Biochemist: The target is a xylan-binding carbohydrate binding module, with this sequence: MPFAIVAFDDTQKSVTGTTETEIKYTRFANTVIKWTQMMIVATLWVSGGTGYLKIYIDSETSPRLQFSTTLTSETRFQDTFSIGDLSAGIHTVRVKLVNSGSYVTYNKLLEVYVR

The starting design is a 67-residue minibinder: SIETAILIYLAIRIFQERDPKELRRLFEIFREYAEKNAGKIDKDTLIYYVKVAQVVKKELEKEEAAQ

How does it sit?

Structural biologist: Its first and third helices lie against the target's strands. Binder Ile12 and Phe15 pack around target Val6, the following loop reaches target Arg27 and Glu22, and helix 3 runs from target Trp35 to Ile90. These structures, and every change in binding, are computed rather than measured in the lab.

Biochemist: Trial 1 gives the binder Gln16→Asn, Glu17→Asp, Tyr49→Phe and Glu59→His. Gln16, Glu17 and Tyr49 hydrogen-bond to target Phe8, Arg27 and Ile5 respectively, and Glu59 touches target Ile90. Is it predicted to bind more tightly than the start?

Structural biologist: No, far more weakly, with no reliable pose. Asparagine has less reach and phenylalanine lacks the hydroxyl, so lost hydrogen bonds may contribute. The start remains the running best.

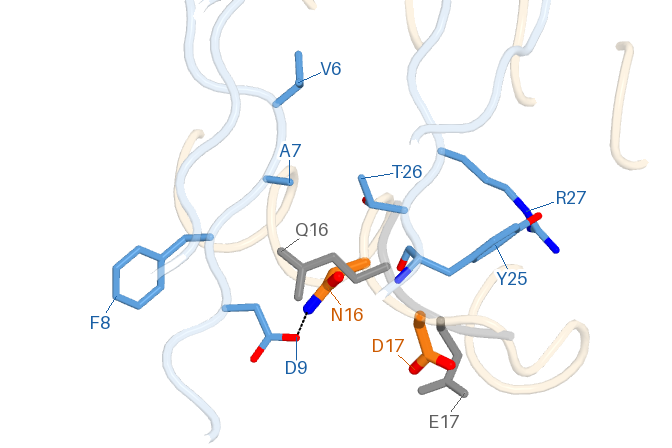
Gln16→Asn and Glu17→Asp near target Phe8, Thr26 and Arg27, with old side chains gray, new ones orange and target residues blue. Dashes in these pictures mark polar contacts in a single prediction; the text follows the consensus of the predictions, so the two can differ.

Biochemist: Trial 2 is Arg18→Asn, Tyr48→Ser and Val56→Arg. Arg18 forms a salt bridge with target Glu22, Tyr48 packs on target Ala4, Val32 and Trp35, and Val56 on target Arg27. Would it bind less well?

Structural biologist: Yes, much less well in the prediction, which cannot place it. Losing a salt bridge and an aromatic ring while putting positive charge beside target Arg27 could all hurt.

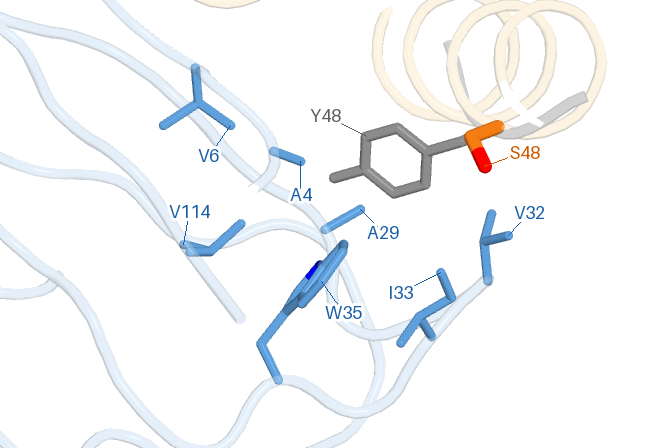
Tyr48→Ser, overlaid on the earlier pose, near target Ala4, Val32 and Trp35.

Biochemist: Trial 3 makes Glu17→Arg, Arg18→Ile, Leu23→Glu and Tyr48→Trp. Glu17's backbone bonds to target Arg27, which Leu23 grazes; Arg18 and Tyr48 hold target Glu22 and Trp35. Summarise the consequence.

Structural biologist: Greatly reduced predicted binding, and an uncertain pose. Isoleucine cannot form the salt bridge, and tryptophan may be too bulky here.

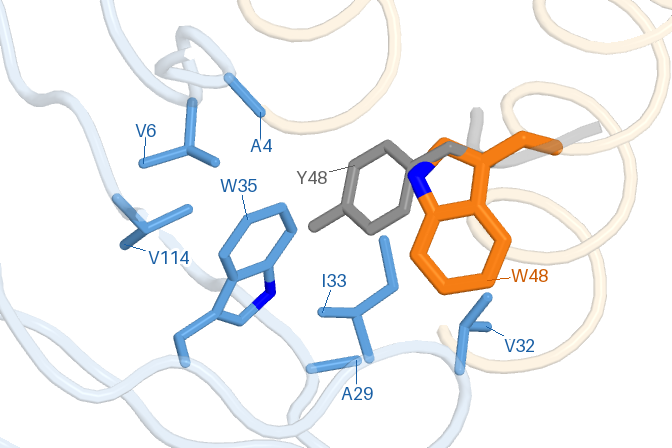
Tyr48→Trp, overlaid on the earlier pose, near target Val32, Ile33 and Trp35.

Biochemist: Trial 4 has Ile12→Leu, Val56→Ile and Glu59→His. Ile12 covers target Val6, Ala7 and Phe8, while the others touch target Arg27 and Ile90. Does it bind more tightly?

Structural biologist: Yes, it is predicted to, and becomes the running best. Leu12 packs on target Ile5, Val6 and Ala7, Ile56 and His59 keep the old partners, and binder Val52 gains target Val32. Binder Gln16 loses its contacts, including the hydrogen bond. Better hydrophobic fit may outweigh that, though no mutation can be credited alone.

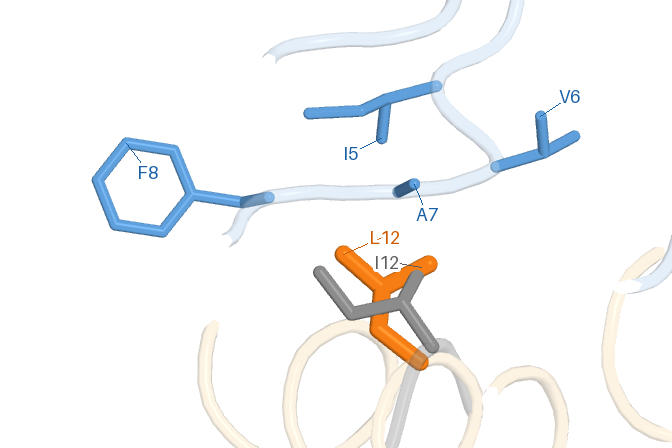
Ile12→Leu beside target Ile5, Val6, Ala7 and Phe8.

Biochemist: Trial 5 brings Asp19→Asn, Phe27→Tyr, Val52→Ser and Val55→Ala. The first two have no lasting target contact; Val52 packs on target Ala29 and Val32, and Val55 on target Ile90. Would it bind less well than the running best?

Structural biologist: No, it is expected to bind better, and all four are carried forward. Asn19 and Tyr27 still make no steady contact, Ser52 and Ala55 only brush the target, and binder Tyr48 loses target Ile33. The contacts don't explain the gain; perhaps smaller side chains let helix 3 settle.

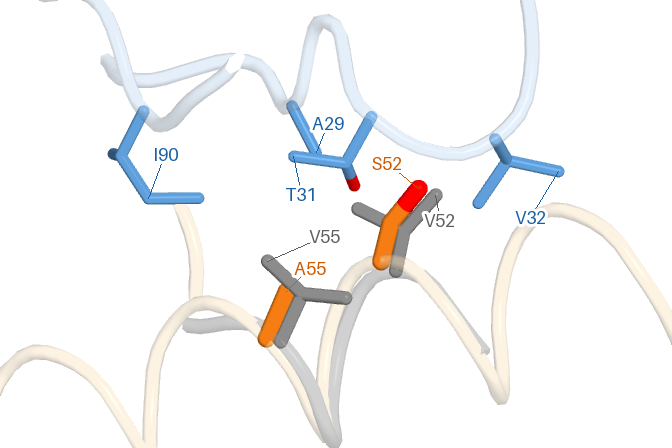
Val52→Ser and Val55→Ala near target Ala29, Thr31, Val32 and Ile90.

Biochemist: Trial 6 is Leu23→Glu, Tyr48→His, Lys51→Ala and Ile56→Val. Tyr48 and Lys51 share target Val32, Ile56 spans target Arg27 and Ile90, and Leu23 grazes that arginine. What is the consequence?

Structural biologist: Sharply reduced predicted binding, with no dependable placement. Three side chains on helix 3 shrink together, probably stripping away nonpolar packing.

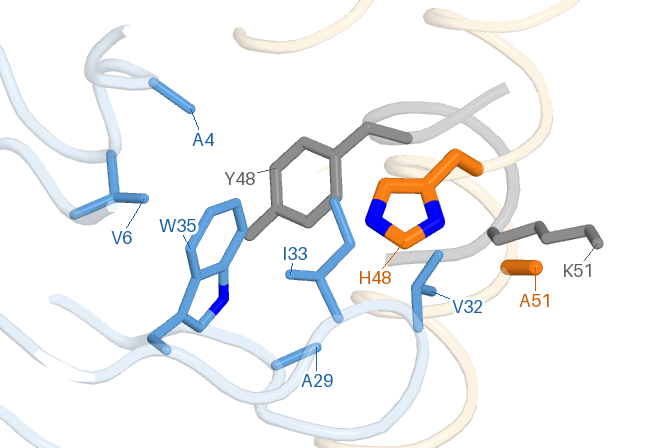
Tyr48→His and Lys51→Ala, overlaid on the earlier pose, near target Val32 and Trp35.

Biochemist: Trial 7 makes Arg18→Leu, Lys51→Tyr and Ile56→Leu, at residues touching target Glu22, Val32 and Arg27 respectively. Is binding tighter?

Structural biologist: No, it is computed to be far weaker, and the pose is unresolved. The salt bridge is again impossible, and the new shapes on helix 3 may fit poorly.

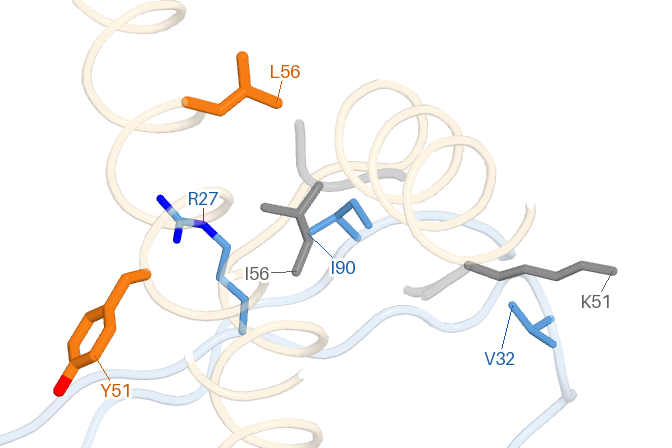
Lys51→Tyr and Ile56→Leu, overlaid on the earlier pose, near target Arg27, Val32 and Ile90.

Biochemist: Trial 8 has Tyr9→Lys, Ile14→Val and Leu60→Val. Only Ile14 has a steady contact, a backbone hydrogen bond to target Arg27. Would it bind less well?

Structural biologist: No, the prediction is for better binding, making this the running best. Val14 loses that bond and, like Val60, just skims target Arg27. Lys9 makes no steady contact, while binder Gln16 regains target Thr26. These small shifts offer no clear explanation.

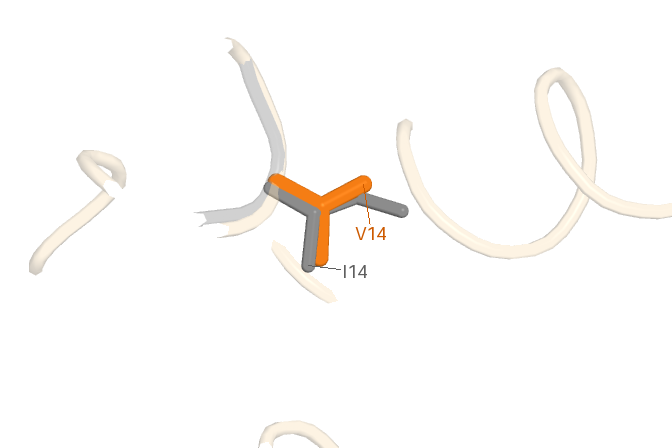
Ile14→Val, with no target residue close enough to be drawn.

Biochemist: Trial 9 is Ile6→Arg, Lys57→Leu and Lys62→Arg. None of these binder residues consistently touches the target. Summarise the effect.

Structural biologist: Greatly reduced predicted binding, without a trustworthy pose. Existing contacts cannot account for it. Replacing hydrophobic Ile6 with a long charged residue might disturb the binder's fold or its approach.

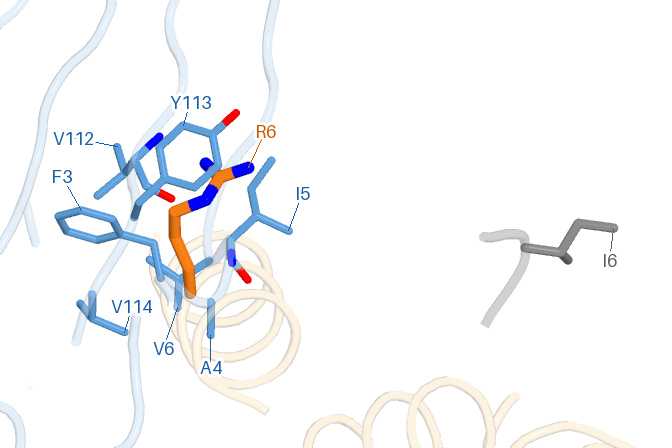
Ile6→Arg, overlaid on the earlier pose, near target Phe3, Ile5 and Tyr113.

Biochemist: Trial 10 brings Phe15→Trp, Gln16→Tyr and Ser52→Ile. Phe15 packs on target Val6 and bonds through its backbone to target Arg27; Gln16 touches target Thr26, and Ser52 brushes target Ala29. Does it bind more tightly?

Structural biologist: No, modelled binding is much weaker, and no clear pose emerges. All three grow, so crowding may break those short-range backbone bonds.

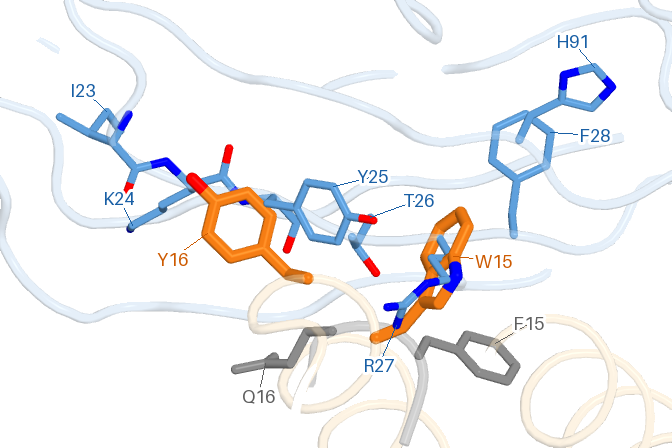
Phe15→Trp and Gln16→Tyr, overlaid on the earlier pose, near target Tyr25, Thr26 and Arg27.

Biochemist: Trial 11 makes Gln16→Arg, Glu17→Leu, Arg18→Glu and Leu23→Phe. Gln16 meets target Thr26, Glu17 and Leu23 meet target Arg27, and Arg18 pairs with target Glu22, although close to target Arg94. Would it bind less well?

Structural biologist: Yes, far less well by prediction, with its position in doubt. Glu18 could suit target Arg94 but would repel target Glu22, possibly the costlier change.

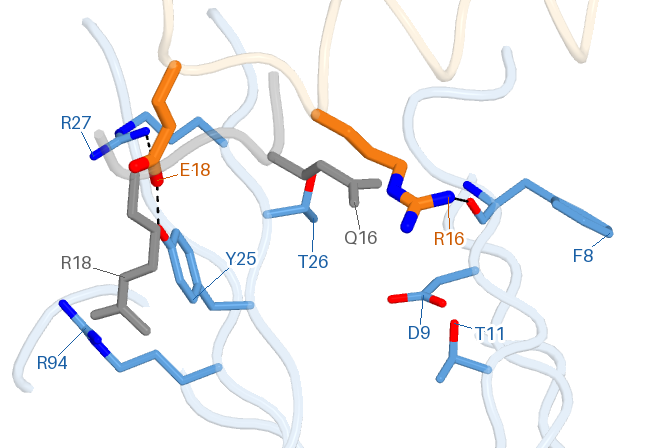
Gln16→Arg and Arg18→Glu near target Tyr25, Thr26, Arg27 and Arg94.

Biochemist: Trial 12 has Leu12→Met, Glu17→Arg and Ile56→Arg. Leu12 now covers target Ile5 through Phe8, and the other two contact target Arg27. What happens to binding?

Structural biologist: It is predicted to fall steeply, leaving no convincing pose. Two new arginines around target Arg27 suggest charge repulsion.

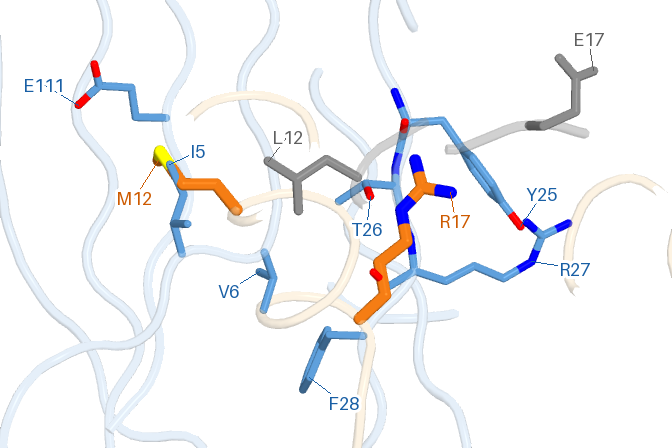
Leu12→Met and Glu17→Arg, overlaid on the earlier pose, near target Ile5, Val6 and Arg27.

Biochemist: Trial 13 is Leu12→Lys, Phe15→Tyr and Arg18→Leu. The first two pack on target Val6, and Arg18 pairs with target Glu22. Is binding tighter?

Structural biologist: No, it is expected to be much weaker, and the binder cannot be placed reliably. Putting a charge and a hydroxyl on a hydrophobic patch is probably costly, as is losing the salt bridge.

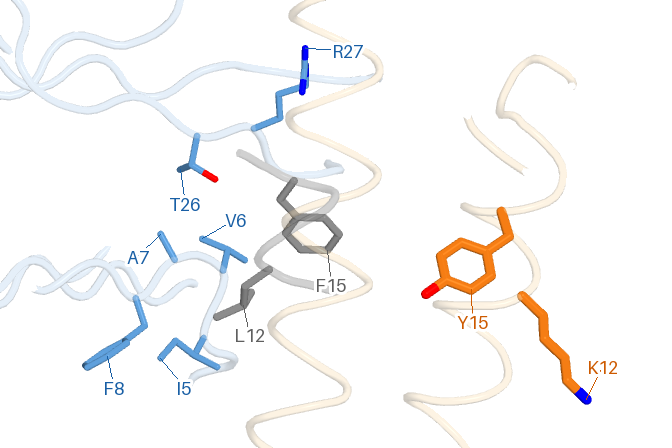
Leu12→Lys and Phe15→Tyr, overlaid on the earlier pose, near target Val6, Phe8 and Arg27.

Biochemist: Trial 14 brings Phe15→Tyr, Gln16→Trp, Glu17→Trp and Ala55→Met. The first three lie along target Thr26 and Arg27, and Ala55 grazes target Ile90. Would it bind less well?

Structural biologist: Yes, predicted binding is far poorer and the pose ambiguous. Three large rings in a row may obstruct the close approach to that strand.

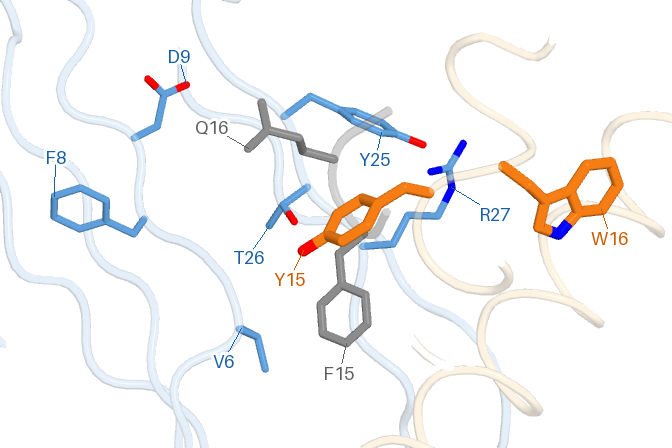
Phe15→Tyr and Gln16→Trp, overlaid on the earlier pose, near target Val6, Thr26 and Arg27.

Biochemist: Trial 15 makes Leu12→Lys, Tyr49→Ile and Ile56→Val. Leu12 packs on target Ile5 through Phe8, Tyr49 hydrogen-bonds to that isoleucine's backbone, and Ile56 touches target Arg27 and Ile90. Summarise the consequence.

Structural biologist: Much reduced computed binding, with no settled pose. Lys12 and the missing hydroxyl are likelier causes than Val56, which the starting design accommodates.

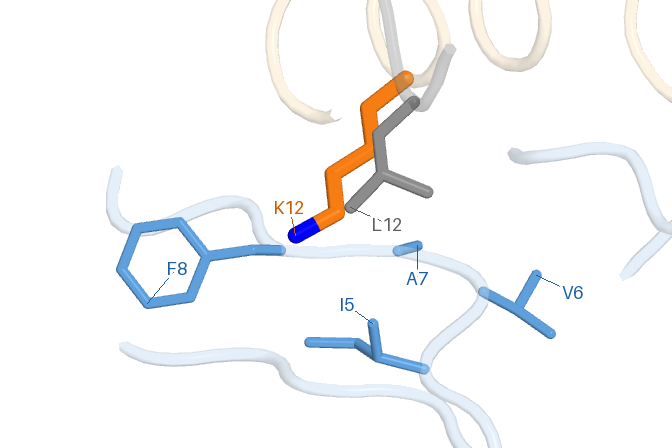
Leu12→Lys beside target Ile5, Val6, Ala7 and Phe8.

Biochemist: Trial 16 has Ile8→Arg, Phe15→Ile, Glu17→Asp and Ala55→Glu. Ile8 and Ala55 lightly touch target Ile5 and Ile90, while Phe15 and Glu17 bond to target Arg27. Does it bind more tightly?

Structural biologist: No, the prediction is far weaker binding and an unreliable pose. Two charges land beside hydrophobic residues, and isoleucine may not replace the ring's packing on target Val6.

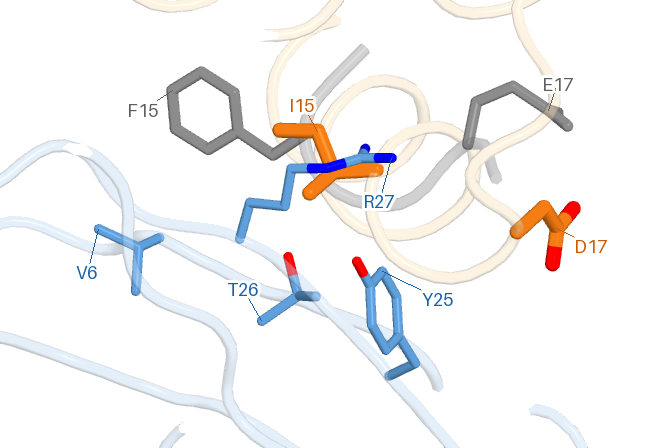
Phe15→Ile and Glu17→Asp, overlaid on the earlier pose, near target Val6, Thr26 and Arg27.

Biochemist: Trial 17 is Ile8→Leu, Phe15→Met, Leu23→Ala and Tyr49→Trp. Ile8 and Tyr49 contact target Ile5, Phe15 packs on target Val6, and Leu23 skims target Arg27. Would it bind less well?

Structural biologist: Yes, much less well as modelled. Met15 keeps the backbone bonds but trades target Val6 for Arg27 and Phe28. Leu8 and Trp49 have no steady contact, and Ala23 still skims. Binder Val14 and Gln16 gain hydrogen bonds and Ala55 gains packing, yet Leu12 loses target Ile5 and Phe8, and Ile56 loses target Arg27. Apparently the gains cannot offset a looser hold on the Ile5 strand.

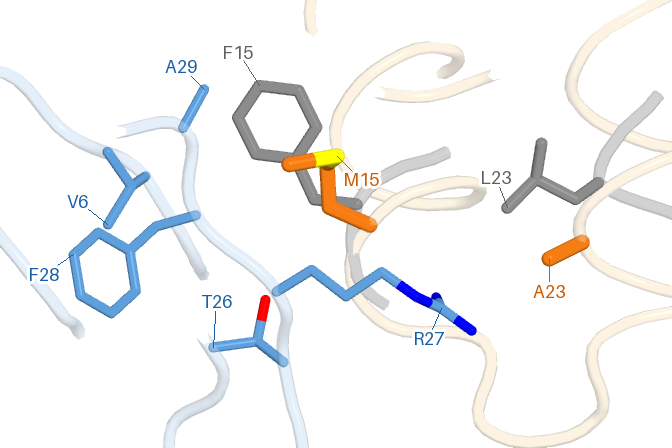
Phe15→Met and Leu23→Ala near target Val6, Arg27 and Phe28.

Biochemist: Trial 18 brings Glu17→Met, Tyr48→Phe, Ser52→Pro and Val60→Arg. Glu17 bonds to target Arg27, which Val60 grazes; Tyr48 packs on target Trp35, and Ser52 brushes target Ala29. What is the consequence?

Structural biologist: Greatly reduced predicted binding, with no firm placement. Proline may kink helix 3, and Arg60 could repel target Arg27.

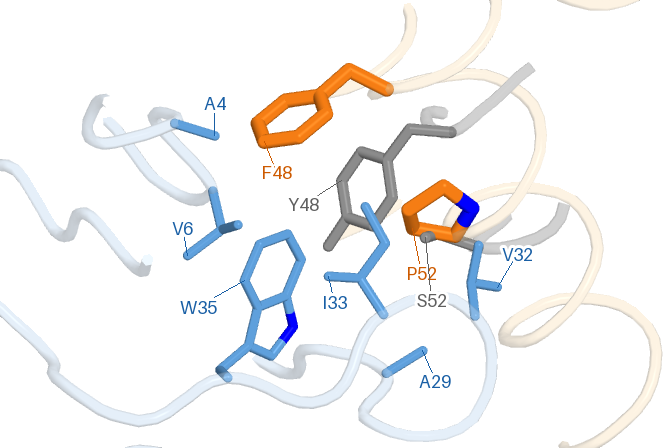
Tyr48→Phe and Ser52→Pro near target Ala29, Val32 and Trp35.

Biochemist: Which design is best overall?

Structural biologist: The trial 8 design, carrying the mutations of trials 4, 5 and 8. Its predicted binding is far better than the start's, and its interface is modelled with confidence: SIETAILIKLALRVFQERNPKELRRLYEIFREYAEKNAGKIDKDTLIYYVKSAQAIKKHVEKEEAAQ

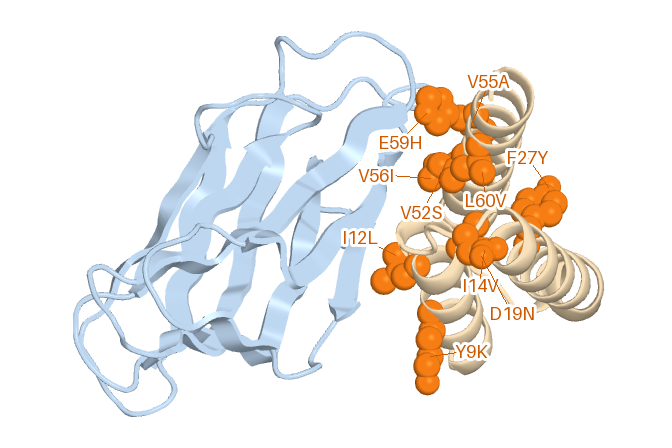
The final complex, with the target pale blue, the binder pale orange and side chains that differ from the start as orange spheres.

Biochemist: So what does this target want from a binder?

Structural biologist: The predictions favor hydrophobic Leu12 and Phe15 against the target's Ile5 to Phe8 strand, backbone hydrogen bonds from binder Phe15 and Glu17 to target Arg27, and a positive Arg18 for target Glu22. On helix 3, they favor aromatic Tyr48 against target Trp35, Tyr49's hydroxyl for the backbone of target Ile5, Lys51's long chain on target Val32, and Ile56 and His59 over target Ile90, with small residues at binder positions 52 and 55.

They disfavor charges on the hydrophobic patches, arginines near target Arg27, extra bulk at binder positions 15 to 17, and proline in helix 3. Since every trial changes several residues, each of these preferences is an inference.